Side-chain choices for a nanobody against a bacterial thioesterase domain

The target is a thioesterase domain-containing protein from Pseudomonadota, possibly one domain of a larger chain. The site combines loops near its N-terminus with a largely hydrophobic helix face and the loop that follows.

Target sequence: MAIWFTDYSDLDLNQGYVGLDKHLEIEFLELGEDYLRAKMPVNENTKQPMGLLHGGASCVLAESVASFAAFLCIDPKLKTVVGLNLYASHLKSAKSGYVFGKAKPKHIGKSTSVWEVEITNEKDELITLVEFTAMHKDIKK

The binder is a 115-residue nanobody, starting as: QLQLVESGGGLVQAGGSMRLSCAASRNLLLMEVGWHRQAPGKQRELVAKIYLYDIEYADSVKGRFTISRDNTKNTVYLQMNSLKVEDTAVYYCAALNLYRGEEYWGQGTQVTVSS

Co-folded model of the target and the binder:
């Protein structure tokens, strides 16, 4: 059973690719029935000074994938999404290749949604675990 | 990026019909797509817009104009019936990405209604 507002099976997940997501080269990969996946490279723009993936960059990946997932659950004519909280546990380092963020819902309500984002490396090992809370705001004139 | 190309404009007699097409270079699924028009010396105004099955029309065109979309062709249409001289304008296709807030505009197509 899909959790999205409408049938988004034909959606171009990367249309309008600008801003921070573009600068960090975040690419959305697939929209499942109850999840959204994206990837981000470990490169000069996402590394911390010691050459490992910056924990903050992982948080950006998590927020981007969870925010878009939350947005796809609401009526975009009536509401929008802003981030309310993000809690991250950085469990393993990454030094090259790609990391992958997968957002799955913990709770979807009228005013808020809560998402778990697992960030993994190319070996499917957990790098970072994130809980993200989206606030569903009314679009007011 | 997303490009919009209008076609179907031209000269038509009052009381006649014309169909405008707006072809998109990419999928329009998360897009609110609309037709706007601008007559000489006037401000641009919304004519019709569509998102999924939610449709709005300007009061001046209700009952005469019909907006529709074909997602398999990434195309939005404006069927204009019972045309009046005051419908003369440049008609623009516009799409708004509802998540990222970006707007895309076509080049416009001239519609001229003669008496």
């Amino acid at each position: 059973m899909a959790i999205w507002f409408t049938d988004y099976s034909d959606l171009d997940l990367n249309q309008g690719y600008v801003g921070l997501d573009k600068h960090l080269e975040i690419e959305f990969l697939e929209l499942g029935e109850d999840y959204l996946r994206a990837k981000m490279p470990v490169n000069e723009n996402t590394k911390q000074p010691m050459g490992l993936l910056h924990g903050g960059a992982s948080c950006v990946l998590a927020e981007s994938v969870a925010s878009f997932a939350a947005f796809l659950c609401i009526d975009p004519k009536l509401k929008t999404v802003v981030g309310l909280n993000l809690y991250a546990s950085h469990l393993k380092s990454a030094k090259s290749g790609y990391v992958f963020g997968k957002a799955k819902p913990k709770h979807i309500g009228k005013s808020t949604s809560v998402w778990e984002v697992e960030i993994t490396n190319e070996k499917d090992e957990l790098i970072t675990l994130v809980e993200f809370t989206a606030m569903h705001k009314d679009i007011k004139k | 990026q997303l490009q919009l190309v209008e076609s179907g404009g031209g000269l038509v007699q009052a009381g006649g019909s014309m169909r405008l097409s707006c072809a998109a270079s990419r999928n329009l699924l998360l897009m609110e797509v609309g037709w706007h028009r601008q007559a000489p010396g006037k401000q641009r105004e919304l004519v019709a817009k569509i998102y999924l099955y939610d449709i709005e029309y300007a009061d001046s065109v209700k009952g005469r104009f019909t907006i529709s979309r074909d997602n398999t062709k990434n195309t939005v249409y404006l069927q204009m019936n019972s045309l009046k001289v005051e419908d003369t304008a440049v008609y623009y296709c516009a799409a708004l990405n509802l998540y990222r807030g970006e707007e895309y505009w076509g080049q416009g197509t001239q519609v001229t209604v003669s008496s």

Numbering runs sequentially along each chain, with no antibody scheme. All structures and outcomes are computed predictions, unconfirmed by experiment. Each candidate carries one binder mutation and is compared with the reference, the best design so far, which changes only when a candidate beats it.

Problem: Binder L52, in CDR2, rests against target F5 and T6. Will L52V let the modelled binder engage more strongly?

Solution: No, about as strongly. Valine makes no lasting contact, suggesting that leucine contributes little here.

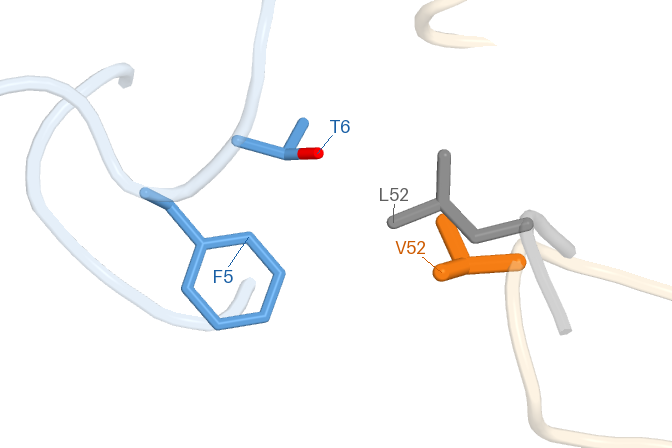
L52V beside target F5 and T6, with the old side chain gray, the new one orange and target residues blue. These views use one predicted model apiece and draw its polar contacts as dashes; the text goes by what most predictions agree on, which may be fewer bonds.

Problem: Binder R100, in CDR3, hydrogen-bonds to the target's Q15 backbone and lies against G16. Would skipping R100M mean missing a better binder?

Solution: No, predicted binding declines. Methionine still meets G16 but loses the hydrogen bond, the likely cost, even though binder R26 gains one to the target's N14 backbone.

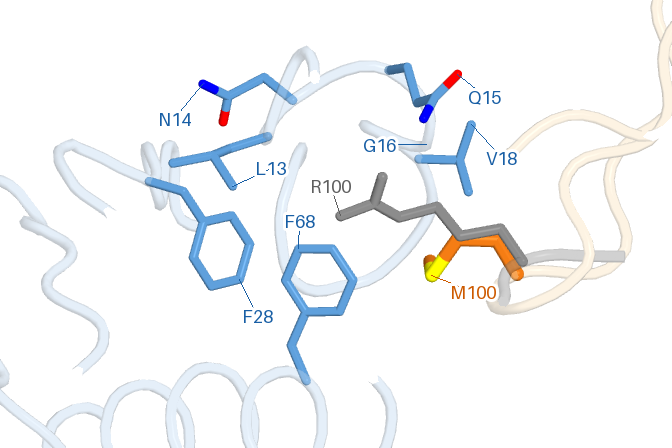
R100M near target Q15 and G16.

Problem: Binder N97, in CDR3, only grazes target Q15. Does N97T give better predicted affinity than the reference has?

Solution: No, about equal. Threonine settles against Q15. Among other shifts, binder R100 gains a salt bridge to target D21 while binder E32 loses one to target K77, so the changes may cancel.

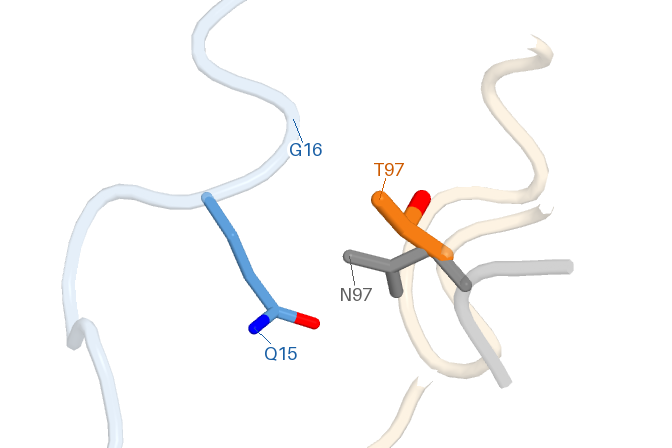
N97T with target Q15 and G16.

Problem: Binder E102, in CDR3, leans on target V18. Would E102V make a stronger or a weaker binder?

Solution: Stronger, the prediction suggests, and E102V enters the reference. Valine touches both target G16 and V18, a nonpolar patch that probably suits it better than a charged carboxylate.

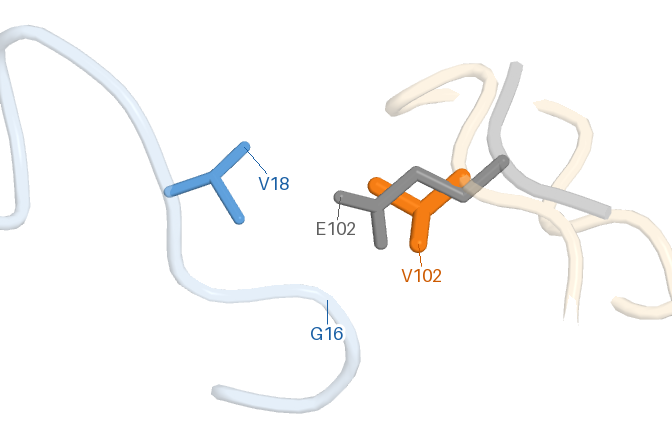
E102V with target G16 and V18.

Problem: Binder L98, in CDR3, sits against target P76. Does L98F strengthen the binder's hold?

Solution: No, predicted binding gets far weaker. Phenylalanine finds no stable contact, binder L30 leaves target F68, and binder E32 loses its salt bridge to target K77. The rigid ring may fit poorly and disturb its neighbours.

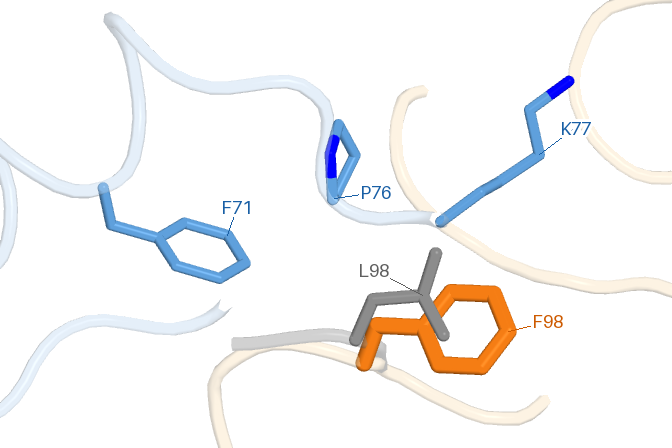
L98F near target F71, P76 and K77.

Problem: Binder V102 covers target G16 and V18. Will V102A let the modelled binder engage more strongly?

Solution: No, less strongly. Alanine reaches only G16, and binder Y99 loses contact with target S67. Being nonpolar seems insufficient without the bulk to span the patch.

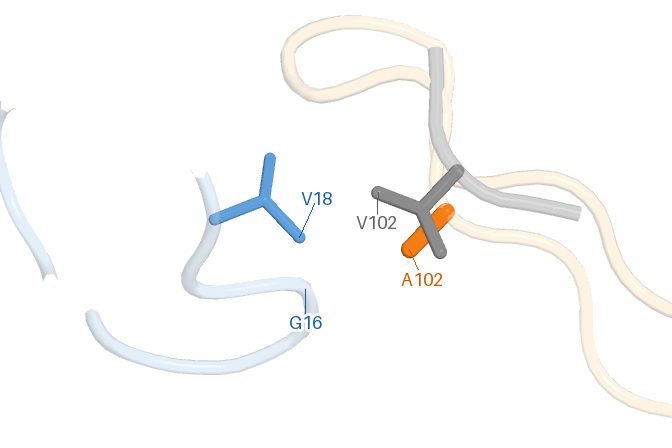
V102A with target G16 and V18.

Problem: Binder L30, in CDR1, nestles among target Y8, L11, F68 and L72. Does L30S earn a place on the panel as a better binder?

Solution: No, predicted binding declines. Serine merely brushes L11, and binder Y104 loses its hydrogen bond to the target's G16 backbone. A small polar group probably leaves this hydrophobic cluster unfilled.

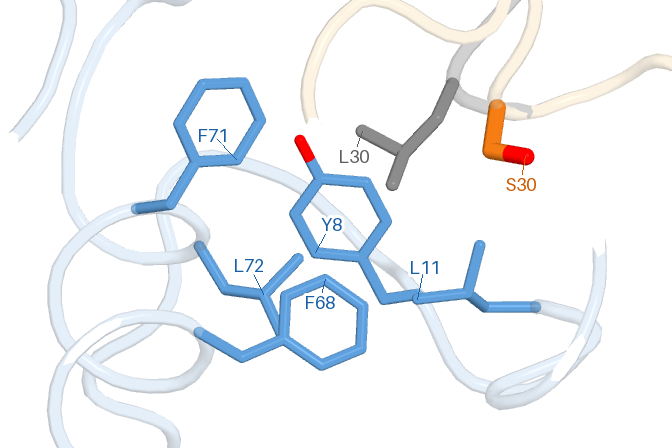
L30S among target Y8, L11, F68 and L72.

Problem: In the current reference, binder L52 just skims target F5. Does L52R give better predicted affinity?

Solution: Yes, and L52R joins E102V in the reference. Arginine lies against F5, perhaps because its length and charged head suit an aromatic ring. The gain comes although binder D54 loses its salt bridge to target K77 and binder Y99 leaves target S67.

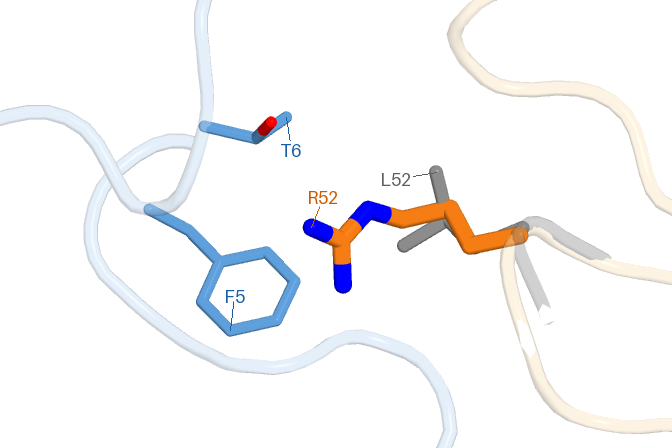
L52R beside target F5 and T6.

Problem: Binder Y104, in CDR3, hydrogen-bonds to the target's G16 backbone. Would Y104N make a stronger or a weaker binder?

Solution: Neither; it is predicted to be about equivalent. Asparagine bonds to target Q15 instead, apparently an even trade.

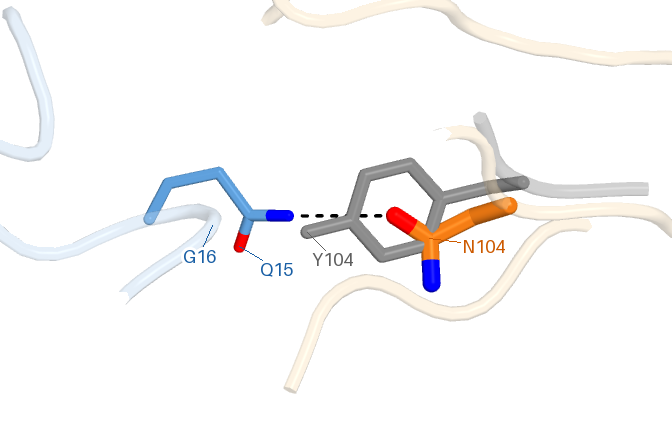
Y104N with target Q15 and G16.

Problem: Binder M31, in CDR1, rests on target Q15. Does M31N strengthen the binder's hold?

Solution: Yes, predicted binding strengthens, and M31N is carried forward. Asparagine hydrogen-bonds to Q15, whose amide plausibly prefers a polar partner. Binder N97 trades its bond to the Q15 backbone for one to the side chain, binder Y104 also meets Q15, and binder R52 gains a hydrogen bond to target T6.

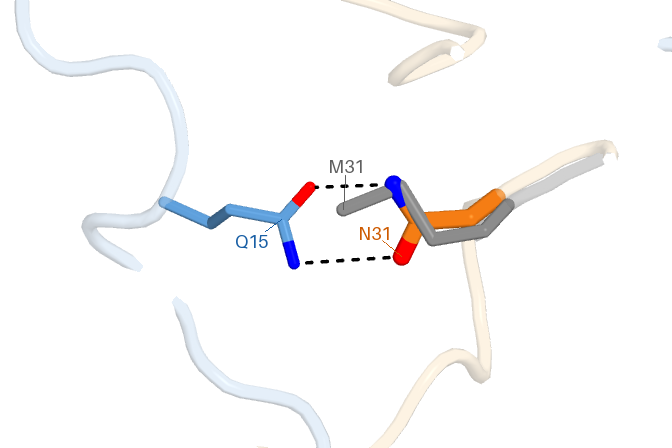
M31N beside target Q15.

Problem: Binder Y99, in CDR3, lies across target S67, F68 and F71 and hydrogen-bonds to the F68 backbone. Will Y99W let the modelled binder engage more strongly?

Solution: No, about as strongly. Tryptophan covers the same helix residues without the hydrogen bond, and binder L30 picks up target L72. Aromatic packing may matter more than that bond.

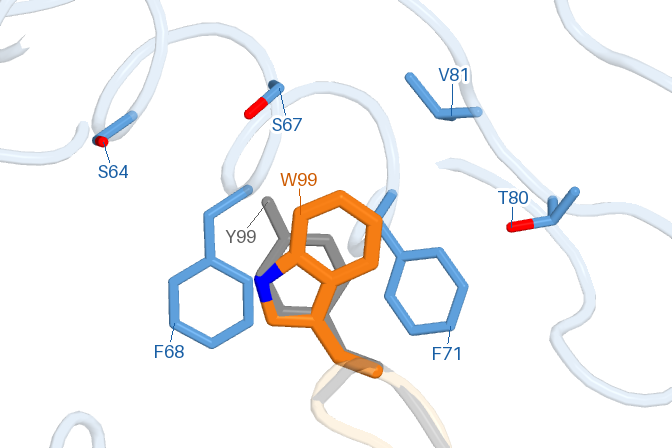
Y99W with target S67, F68 and F71.

Problem: Binder L30 now contacts target Y8, F68 and F71. Would passing over L30W mean missing a better binder?

Solution: No, predicted binding falls sharply. Tryptophan lies along target T6, Y8, D10 and L11 and hydrogen-bonds to D10, but leaves the helix. Binder N27 and L29 also lose contacts. The ring is probably too large for leucine's niche, and the added contacts do not compensate.

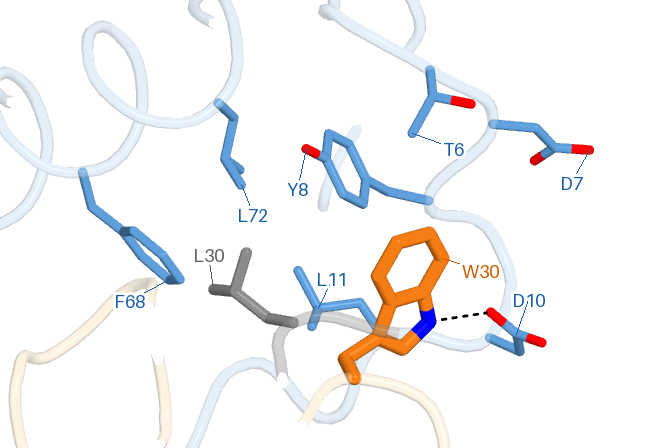
L30W among target T6, Y8, D10, L11 and F68.

Problem: Binder R52 touches target F5 and hydrogen-bonds to T6. Does R52G give better predicted affinity than the reference has?

Solution: No, poorer. Glycine keeps neither contact, which supports the idea that arginine's reach is useful here.

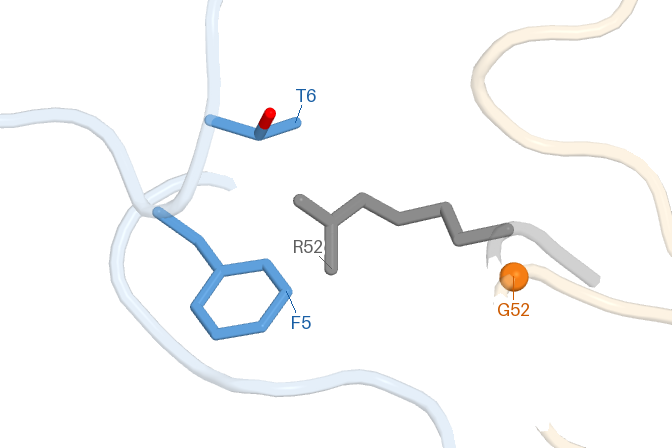
R52G beside target F5 and T6.

Problem: Binder N97 now hydrogen-bonds to target Q15. Would N97H make a stronger or a weaker binder?

Solution: Neither, by the prediction. Histidine rests against Q15 without that bond, while binder Y99 gains one to target S67. As with threonine, the position appears tolerant.

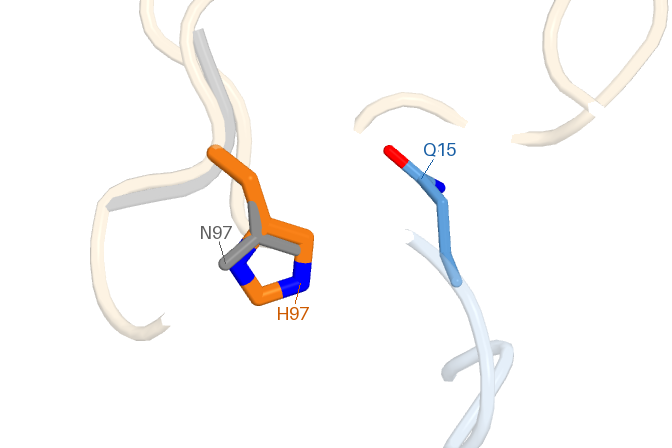
N97H beside target Q15.

Problem: Binder R100 now hydrogen-bonds to the target backbone at L13 and Q15 and touches G16. Does R100G strengthen the binder's hold?

Solution: No, predicted binding gets much weaker. Glycine holds none of these contacts, binder Y99 loses its bond to the target's F68 backbone, and binder V102 leaves target G16. Methionine's milder loss suggests that both arginine's long stem and its polar tip contribute.

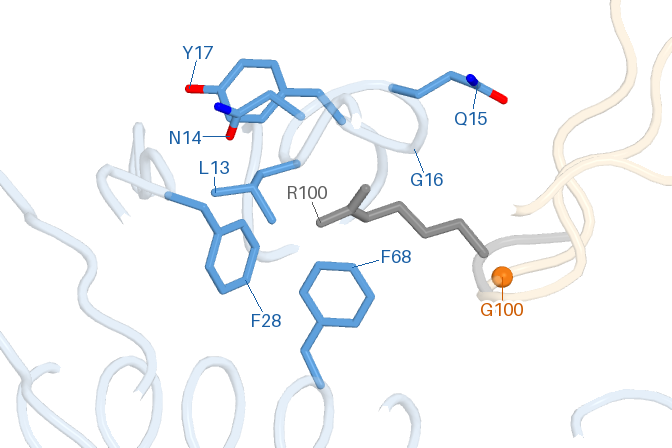
R100G near target L13, Q15 and G16.

Problem: Binder Y99 still spans target S67, F68 and F71, bonded to the F68 backbone. Will Y99R let the modelled binder engage more strongly?

Solution: No, less strongly. Arginine hydrogen-bonds to S67 and still touches both phenylalanines, so the contacts alone do not explain the decline. Since tryptophan is tolerated, this surface probably prefers a neutral ring to a flexible, charged chain.

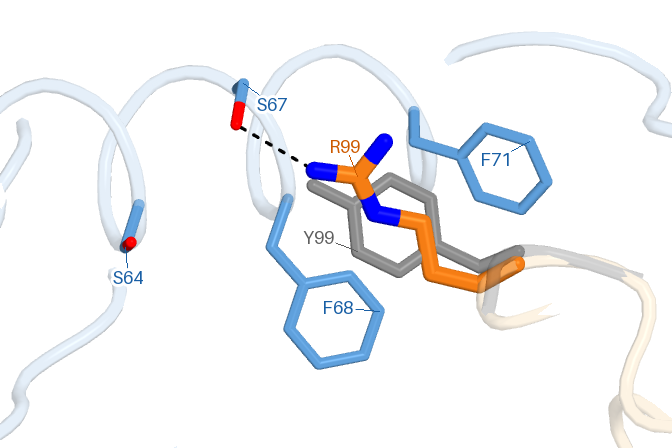
Y99R with target S67, F68 and F71.

Problem: Binder L29, in CDR1, fits against target Y8, D10 and L11. Would including L29F add a better binder to the panel?

Solution: No, predicted binding declines. Phenylalanine retains D10 and L11 but loses Y8, although binder L30 and Y51 gain contacts. Leucine's branched shape may match this loop better.

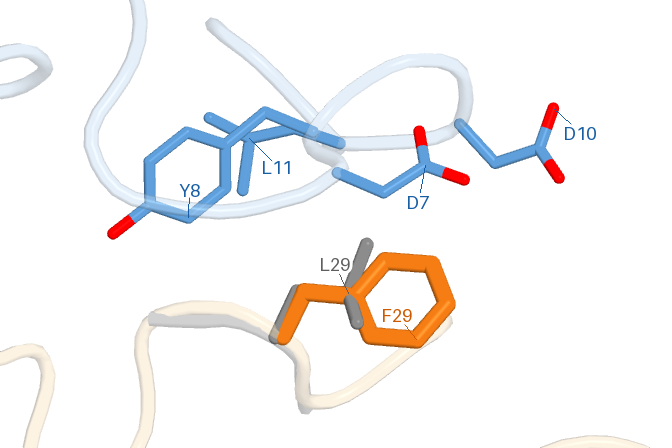
L29F among target Y8, D10 and L11.

The best design overall is M31N/L52R/E102V. It is predicted to bind far better than the start, and its interface is modelled with confidence.

Final sequence: QLQLVESGGGLVQAGGSMRLSCAASRNLLLNEVGWHRQAPGKQRELVAKIYRYDIEYADSVKGRFTISRDNTKNTVYLQMNSLKVEDTAVYYCAALNLYRGVEYWGQGTQVTVSS

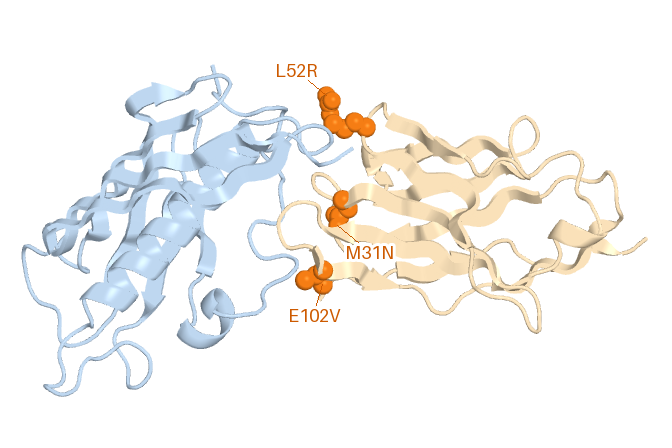
The final complex, with the target pale blue, the binder pale orange and the side chains that differ from the start as orange spheres.

The predictions favor a closely fitted hydrophobic centre: leucine at binder positions 29, 30 and 98, facing the target's Y8 loop, F68/F71 helix face and P76, with tyrosine or tryptophan at 99 on the helix. Around it, they favor binder R100 bonding to the target's L13 and Q15 backbone, binder N31 partnering target Q15, binder R52 reaching target F5 and T6, and binder V102 covering target G16 and V18. Binder positions 97 and 104 tolerate the polar alternatives tried.

On the binder, the predictions argue against aromatic replacements for those leucines, small residues at 30, 52, 100 or 102, methionine at 100, arginine at 99 and glutamate at 102. The steepest predicted penalties come from enlarging position 30 or 98 and from removing the side chain at 100.